Editing a nanobody against the protease Prp

The target is the ribosomal processing cysteine protease Prp from Negativicutes. The nanobody's site on it combines one face of a helix with neighboring strands and two short, glycine-containing loops.

Target sequence, possibly one domain of the protein: MITVEITRDSVQRIVQFQVKGHSGSAPRGKDIICAGVSALTQSALLGLSQYLNRTIRWQAADGLLSMELCNLPDDQTSAVLETMLLGLKEIVKLEPDYVRIVEYRR

Starting nanobody: QVQLQESGGGLVQPGGSLRLSCAASGFTFRLSFMSWVRQAPGEGREWVSSIMPFSGFTYYADSVKGRFTIARDNVKNTLYLLMDSLKSDDTAVYYCARRPLTSLELSWGQGTQVTVSS

Residues are numbered sequentially along each chain, without an antibody numbering scheme. Every structure and outcome here is a computational prediction, and none has been confirmed by experiment. Each variant is compared with the parent sequence, meaning the best design up to that point.

1. Thr102→Ile changes a CDR3 residue that rests against Ala35 on the target helix. Predicted affinity is far lower, and the variant has no reliable binding pose. Isoleucine may be too bulky here, or the threonine hydroxyl may matter.

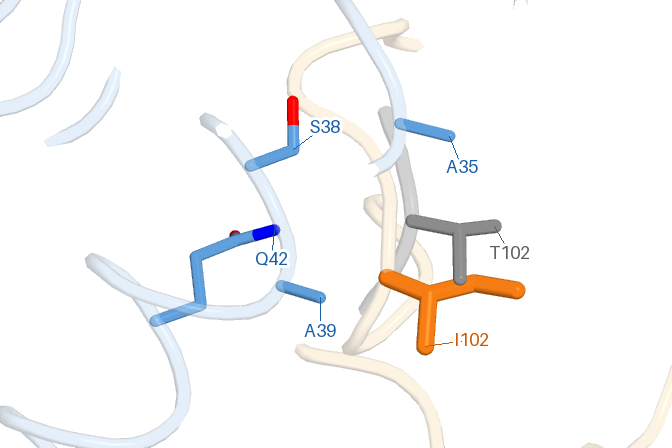
Thr102→Ile overlaid on the parent pose near target Ala35 and Ala39, with the old side chain gray, the new one orange and target residues blue. Only one of the repeated predictions is pictured each time, with dashes for its possible hydrogen bonds; the text goes by what most predictions agree on, which may be fewer bonds.

2. Ser55→Ala/Leu101→Met/Leu106→Ala alters a hydrogen-bond partner of target Gln50, a leucine against target Gln42 and another against target Ala61 and Asp62. The variant scores about level with the parent sequence and is not kept. Met101 additionally reaches target Ser43 and Leu46, while both alanines lose contacts, so gains and losses may cancel.

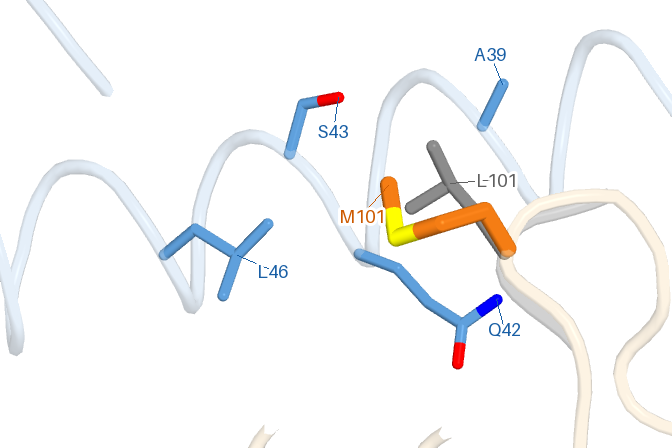
Leu101→Met with target Ala39, Gln42, Ser43 and Leu46.

3. Phe57→His replaces a CDR2 ring lying against target Ser49. The modelled interface improves, and the edit is carried forward. Histidine keeps the packing and hydrogen-bonds to that serine's backbone, while binder Tyr59 also gains a bond to the serine. A ring with polar atoms probably suits this spot better.

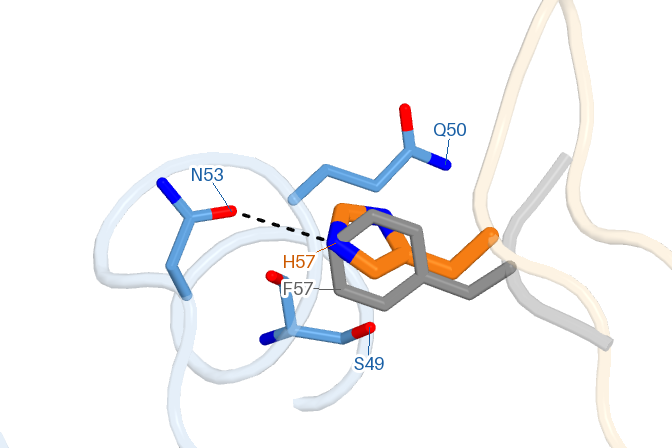
Phe57→His with target Ser49, Gln50 and Asn53.

4. Met52→Gln/Glu105→Asp/Leu106→His spans two binder loops. Met52 sits among target Leu45, Ser49, Gln50 and Trp58, Glu105 bonds to the backbone of target Gly24, and Leu106 covers target Ala61 and Asp62. The combination is computed to be highly unfavorable. No dependable pose emerges, and the responsible edit cannot be singled out.

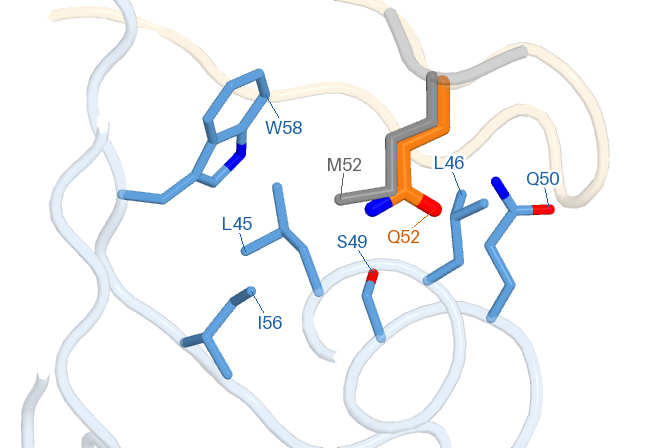
Met52→Gln overlaid on the parent pose near target Leu45, Ser49, Gln50 and Trp58.

5. Phe33→Tyr/Gly56→Tyr/Leu104→Phe enlarges three binder residues. Phe33 in CDR1 meets target Gln42, Leu46 and Trp58, Gly56 grazes target Gln50, and Leu104 nestles among target Val19, Ser38 and Leu65. The variant scores far below the parent sequence and cannot be placed with confidence. Crowding at the packed positions is one plausible cause.

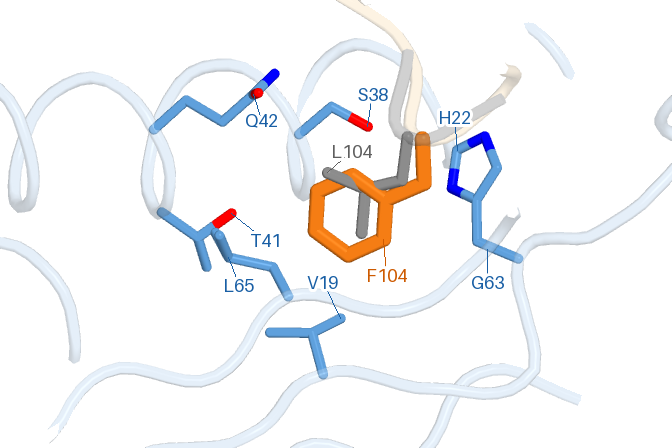
Leu104→Phe overlaid on the parent pose near target Val19, Ser38 and Leu65.

6. Met52→Leu/His57→Phe/Glu105→Gly changes the methionine beside target Trp58 and the side chains bonded to the backbones of target Ser49 and Gly24. Predicted affinity is lower, and the pose is uncertain. Neither phenylalanine nor glycine can supply those side-chain hydrogen bonds, which may contribute.

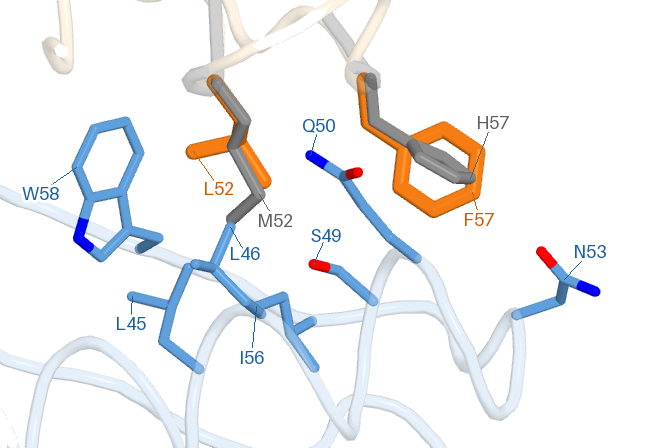
Met52→Leu/His57→Phe with target Leu45, Ser49, Gln50 and Trp58.

7. Met52→His/Tyr59→Leu/Arg99→Tyr edits two CDR2 residues that press on target Trp58, plus a CDR3 arginine bonded to the backbones of target Ala61 and Leu64. The modelled interface deteriorates sharply, leaving no trustworthy pose. Without new contacts to inspect, the loss cannot be traced to one edit.

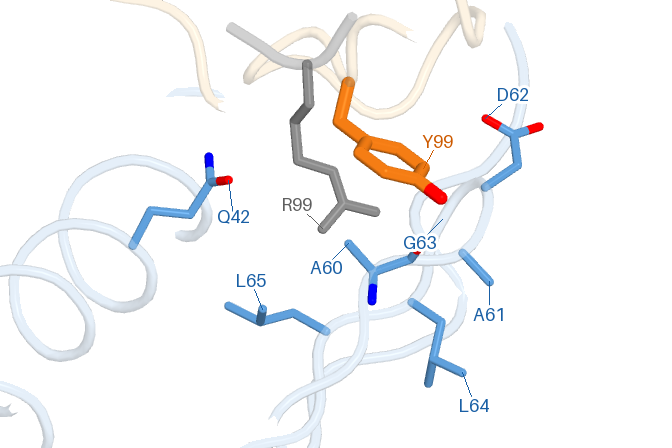
Arg99→Tyr overlaid on the parent pose near target Gln42, Ala60, Ala61 and Leu64.

8. Ser50→Ala/Arg99→Lys/Ser103→Arg involves the same arginine, a CDR2 serine against target Trp58 and a CDR3 serine whose backbone bonds to target Gln42. The variant badly underperforms in silico and finds no settled placement. Lysine may not reproduce arginine's hydrogen bonds, or binder position 103 may lack room for a long, charged side chain.

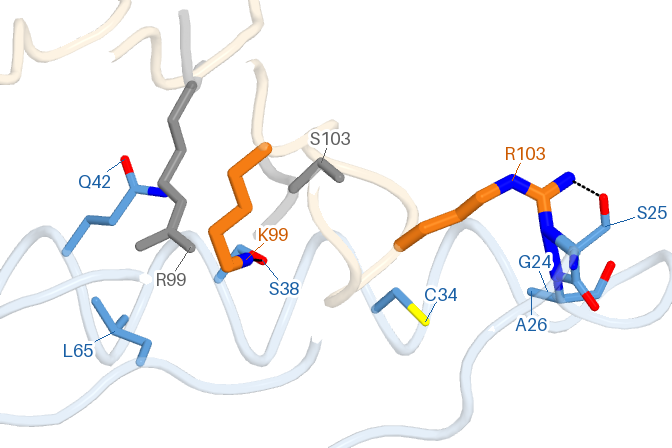
Arg99→Lys/Ser103→Arg with target Gly24, Cys34, Ser38 and Gln42.

9. Ser50→Lys/Gly56→Phe/Tyr59→Met stays within CDR2, where Ser50 and Tyr59 touch target Trp58 and Gly56 skims target Gln50. Predicted affinity is much lower, with no convincing pose. Forcing a charged lysine into a serine's space could be costly, as could losing the tyrosine's bond to target Ser49.

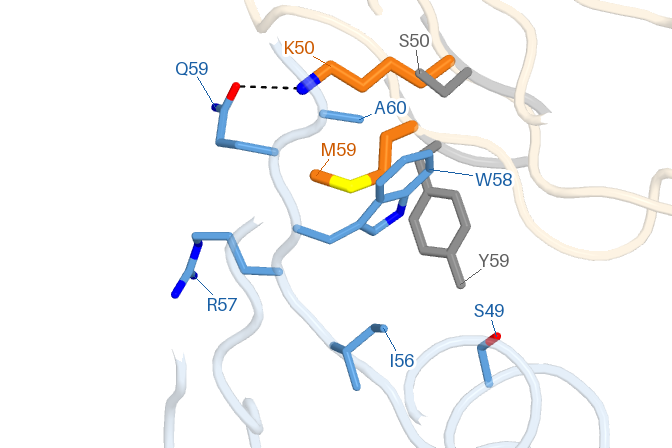
Ser50→Lys/Tyr59→Met with target Ser49, Ile56, Trp58 and Ala60.

10. Met52→Gln/Tyr59→Gln/Glu105→Asp replaces two residues flanking target Trp58 and the glutamate bonded to target Gly24. The variant scores above the parent sequence and takes its place. Binder Gln52 lies against target Leu46 and Trp58 and hydrogen-bonds to target Ser49 and Gln50, which probably suits this partly polar surface. Binder Gln59 still touches the tryptophan, although Asp105 sits near the like charge of target Asp62 and binder His57 loses its hydrogen bond. Variant 4 shares two of these edits, so the contrast points to keeping Leu106, introducing Gln59 in the binder, or both.

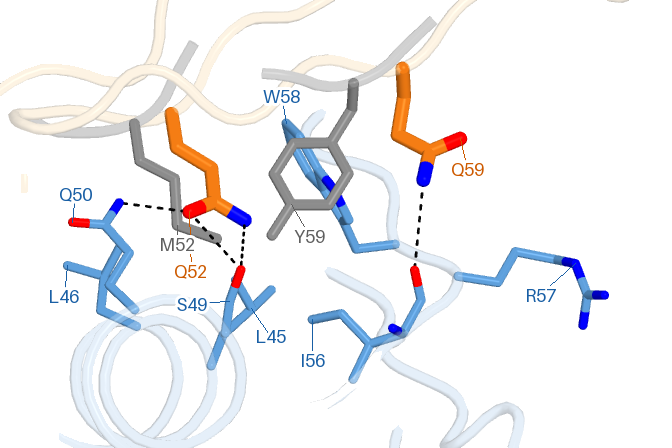
Met52→Gln/Tyr59→Gln with target Leu46, Ser49, Gln50 and Trp58.

11. Leu101→Tyr/Asp105→Glu/Leu106→Ile alters CDR3, where Leu101 leans on target Ala39 and Gln42 and the other two residues lie by target Asp62. The result is computed to be strongly unfavorable, and the pose is unresolved. A large ring at 101 or altered branching at 106 might disturb the loop's fit.

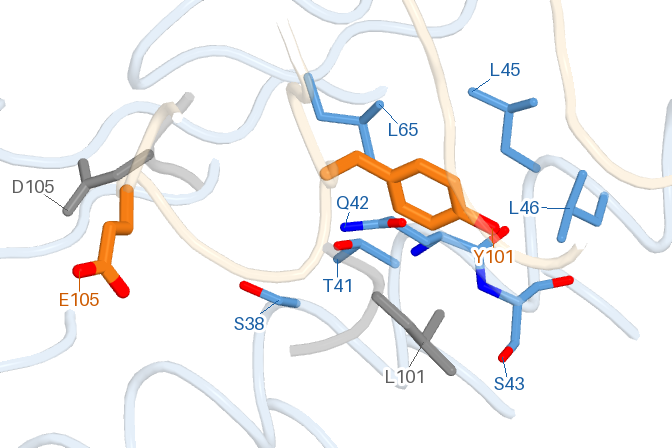
Leu101→Tyr/Asp105→Glu overlaid on the parent pose near target Ser38, Gln42 and Leu46.

12. Phe54→Leu/Arg99→Leu/Leu106→Lys changes a CDR2 ring that brushes target Leu46 and Gln50, along with the arginine and leucine that hold the target's turn around Ala61. The modelled interface deteriorates. Leu99 touches target Leu65 but lacks the arginine's hydrogen bonds, and Lys106 finds no lasting partner. Neighboring binder residues also lose contacts, suggesting that CDR3 loosens.

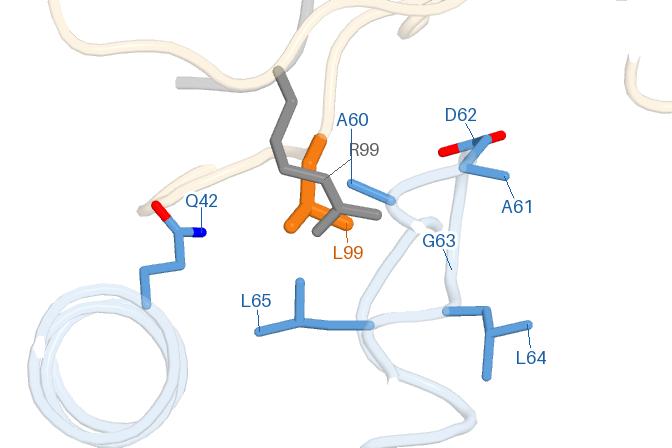
Arg99→Leu with target Gln42, Ala61, Leu64 and Leu65.

13. Arg99→Tyr/Leu101→Met/Leu104→Ile replaces the arginine bonded to target Ala61 and Leu64, the leucine on target Ala39 and Gln42, and the leucine on target Val19 and Gly63. Predicted affinity is higher, and all three edits are carried forward. Tyr99 fits against target Gln42, Ala60, Leu64 and Leu65, Met101 retains target Ala39, and Ile104 reaches target Ile2 and Gly21. The binder's framework Trp47 also gains contacts. Nonpolar packing seems to outweigh several lost hydrogen bonds, though no single edit can be credited. Tyr99 also appears in variant 7, so its value likely depends on its surroundings.

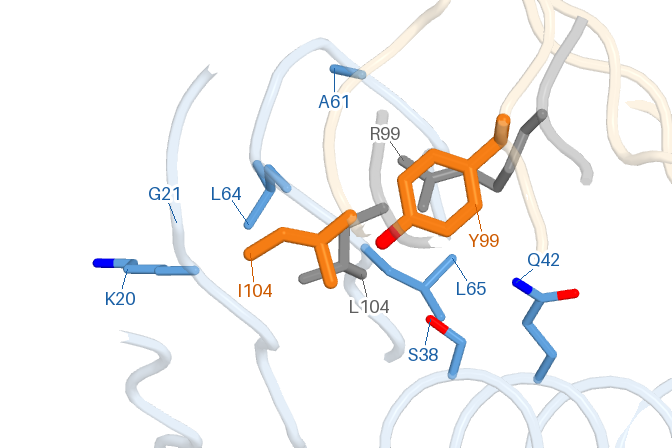
Arg99→Tyr/Leu104→Ile with target Gly21, Gln42, Leu64 and Leu65.

14. Phe33→Val/Ser35→Arg/Thr58→Trp edits the CDR1 ring bridging the target's helix and Trp58, a CDR1 serine bonded to the backbone of target Ala60, and a CDR2 threonine at that tryptophan's edge. The variant scores far below the parent sequence and has no credible pose. Valine may leave a cavity, while the two larger replacements may clash.

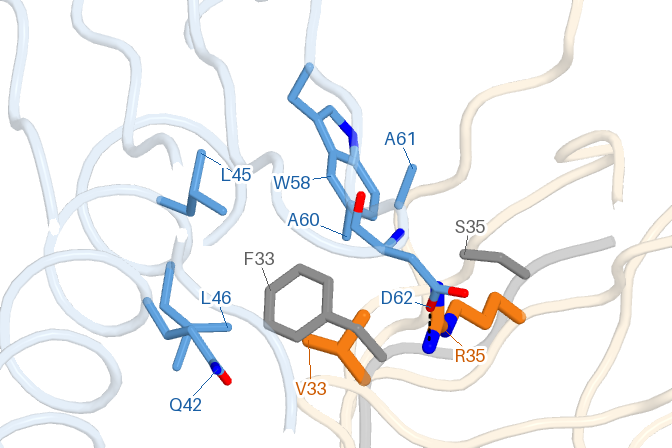
Phe33→Val/Ser35→Arg with target Gln42, Leu46, Trp58 and Ala60.

15. Gln52→Met restores the starting residue where glutamine hydrogen-bonds to target Ser49 and Gln50. Predicted affinity is far lower. Methionine still contacts target Leu45 and Trp58, but both bonds vanish, as does the one from binder Pro53 to target Gln50. This lone edit suggests that the amide provides anchoring that packing cannot replace.

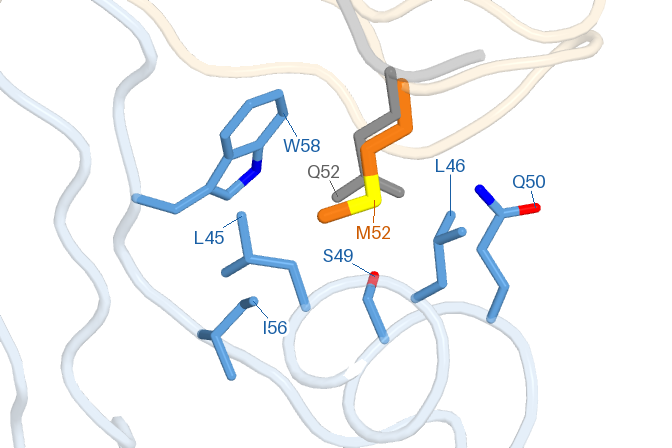
Gln52→Met with target Leu45, Ser49, Gln50 and Trp58.

16. Asp105→Tyr replaces an acid that bonds to the backbones of target Ser23 and Gly24 but lies near target Asp62. Predicted affinity is essentially unchanged, and the parent sequence stays. Tyrosine removes the like charge and spreads along the target loop from Gly21 to Ala26. Losing the bond to target Gly24 and some packing elsewhere may offset those gains.

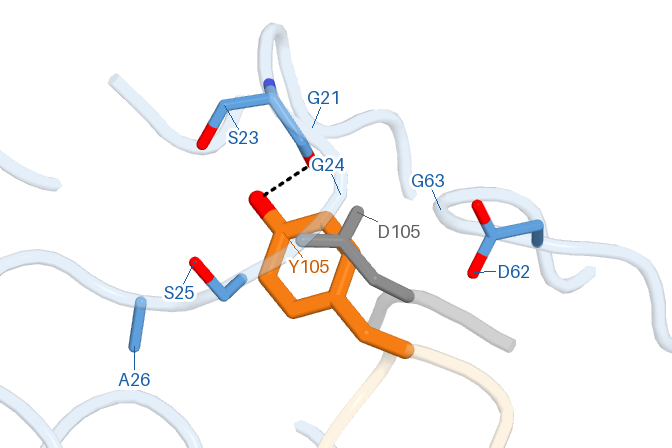
Asp105→Tyr with target Gly21, Ser23, Gly24, Ala26 and Asp62.

17. Met101→Gln puts a polar side chain of similar length where methionine touches target Ala39. The variant greatly underperforms in silico. The pose shifts, Gln101 only skirts the two target loops, and binder Ile104 leaves target Ile2. A nonpolar residue here probably helps seat CDR3 against the helix.

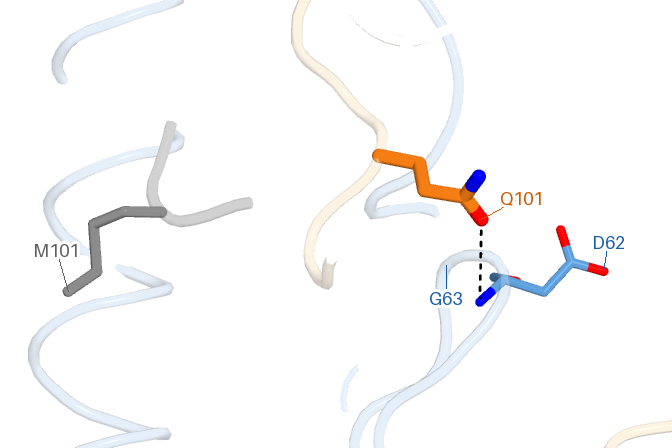
Met101→Gln near target Asp62 and Gly63, with the parent binder overlaid on the new pose.

The best design is variant 13, which scores far above the starting nanobody and has a confidently predicted interface. It carries Met52→Gln/Phe57→His/Tyr59→Gln/Arg99→Tyr/Leu101→Met/Leu104→Ile/Glu105→Asp.

Final sequence: QVQLQESGGGLVQPGGSLRLSCAASGFTFRLSFMSWVRQAPGEGREWVSSIQPFSGHTQYADSVKGRFTIARDNVKNTLYLLMDSLKSDDTAVYYCARYPMTSIDLSWGQGTQVTVSS

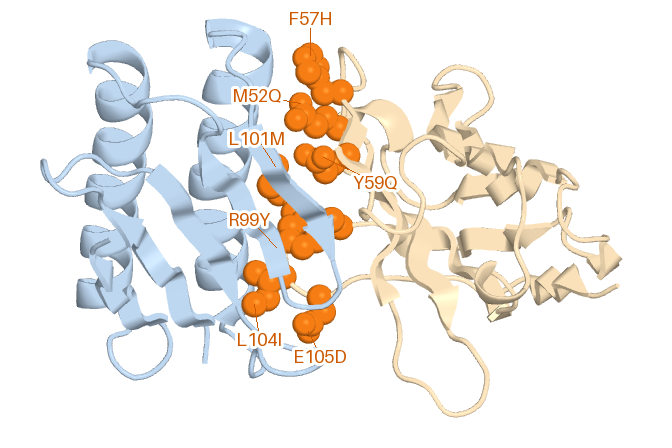
The final complex, with the target pale blue, the binder pale orange and side chains that differ from the start as orange spheres.

The predictions favor a binder that packs around target Leu45, Leu46 and Trp58 while hydrogen-bonding to target Ser49 and Gln50. Binder Gln52 does both and has the clearest support, with the Phe33 ring packing alongside and the small Ser35 and Ser50 bonding to the backbone of target Ala60. Histidine is favored over phenylalanine at binder position 57 when tested alone, although it makes no steady contact in the final model.

In CDR3, the predictions favor Tyr99, Met101 and Ile104 as a set, with threonine kept at 102 and leucine the safest choice at 106. Position 105 accepts aspartate or tyrosine, each bonding to the target's loop backbone. The edits most clearly disfavored are methionine at 52, polar glutamine at 101 and isoleucine at 102. Long, charged replacements for binder serines 35, 50 and 103 also look best avoided, though that evidence comes only from combined edits.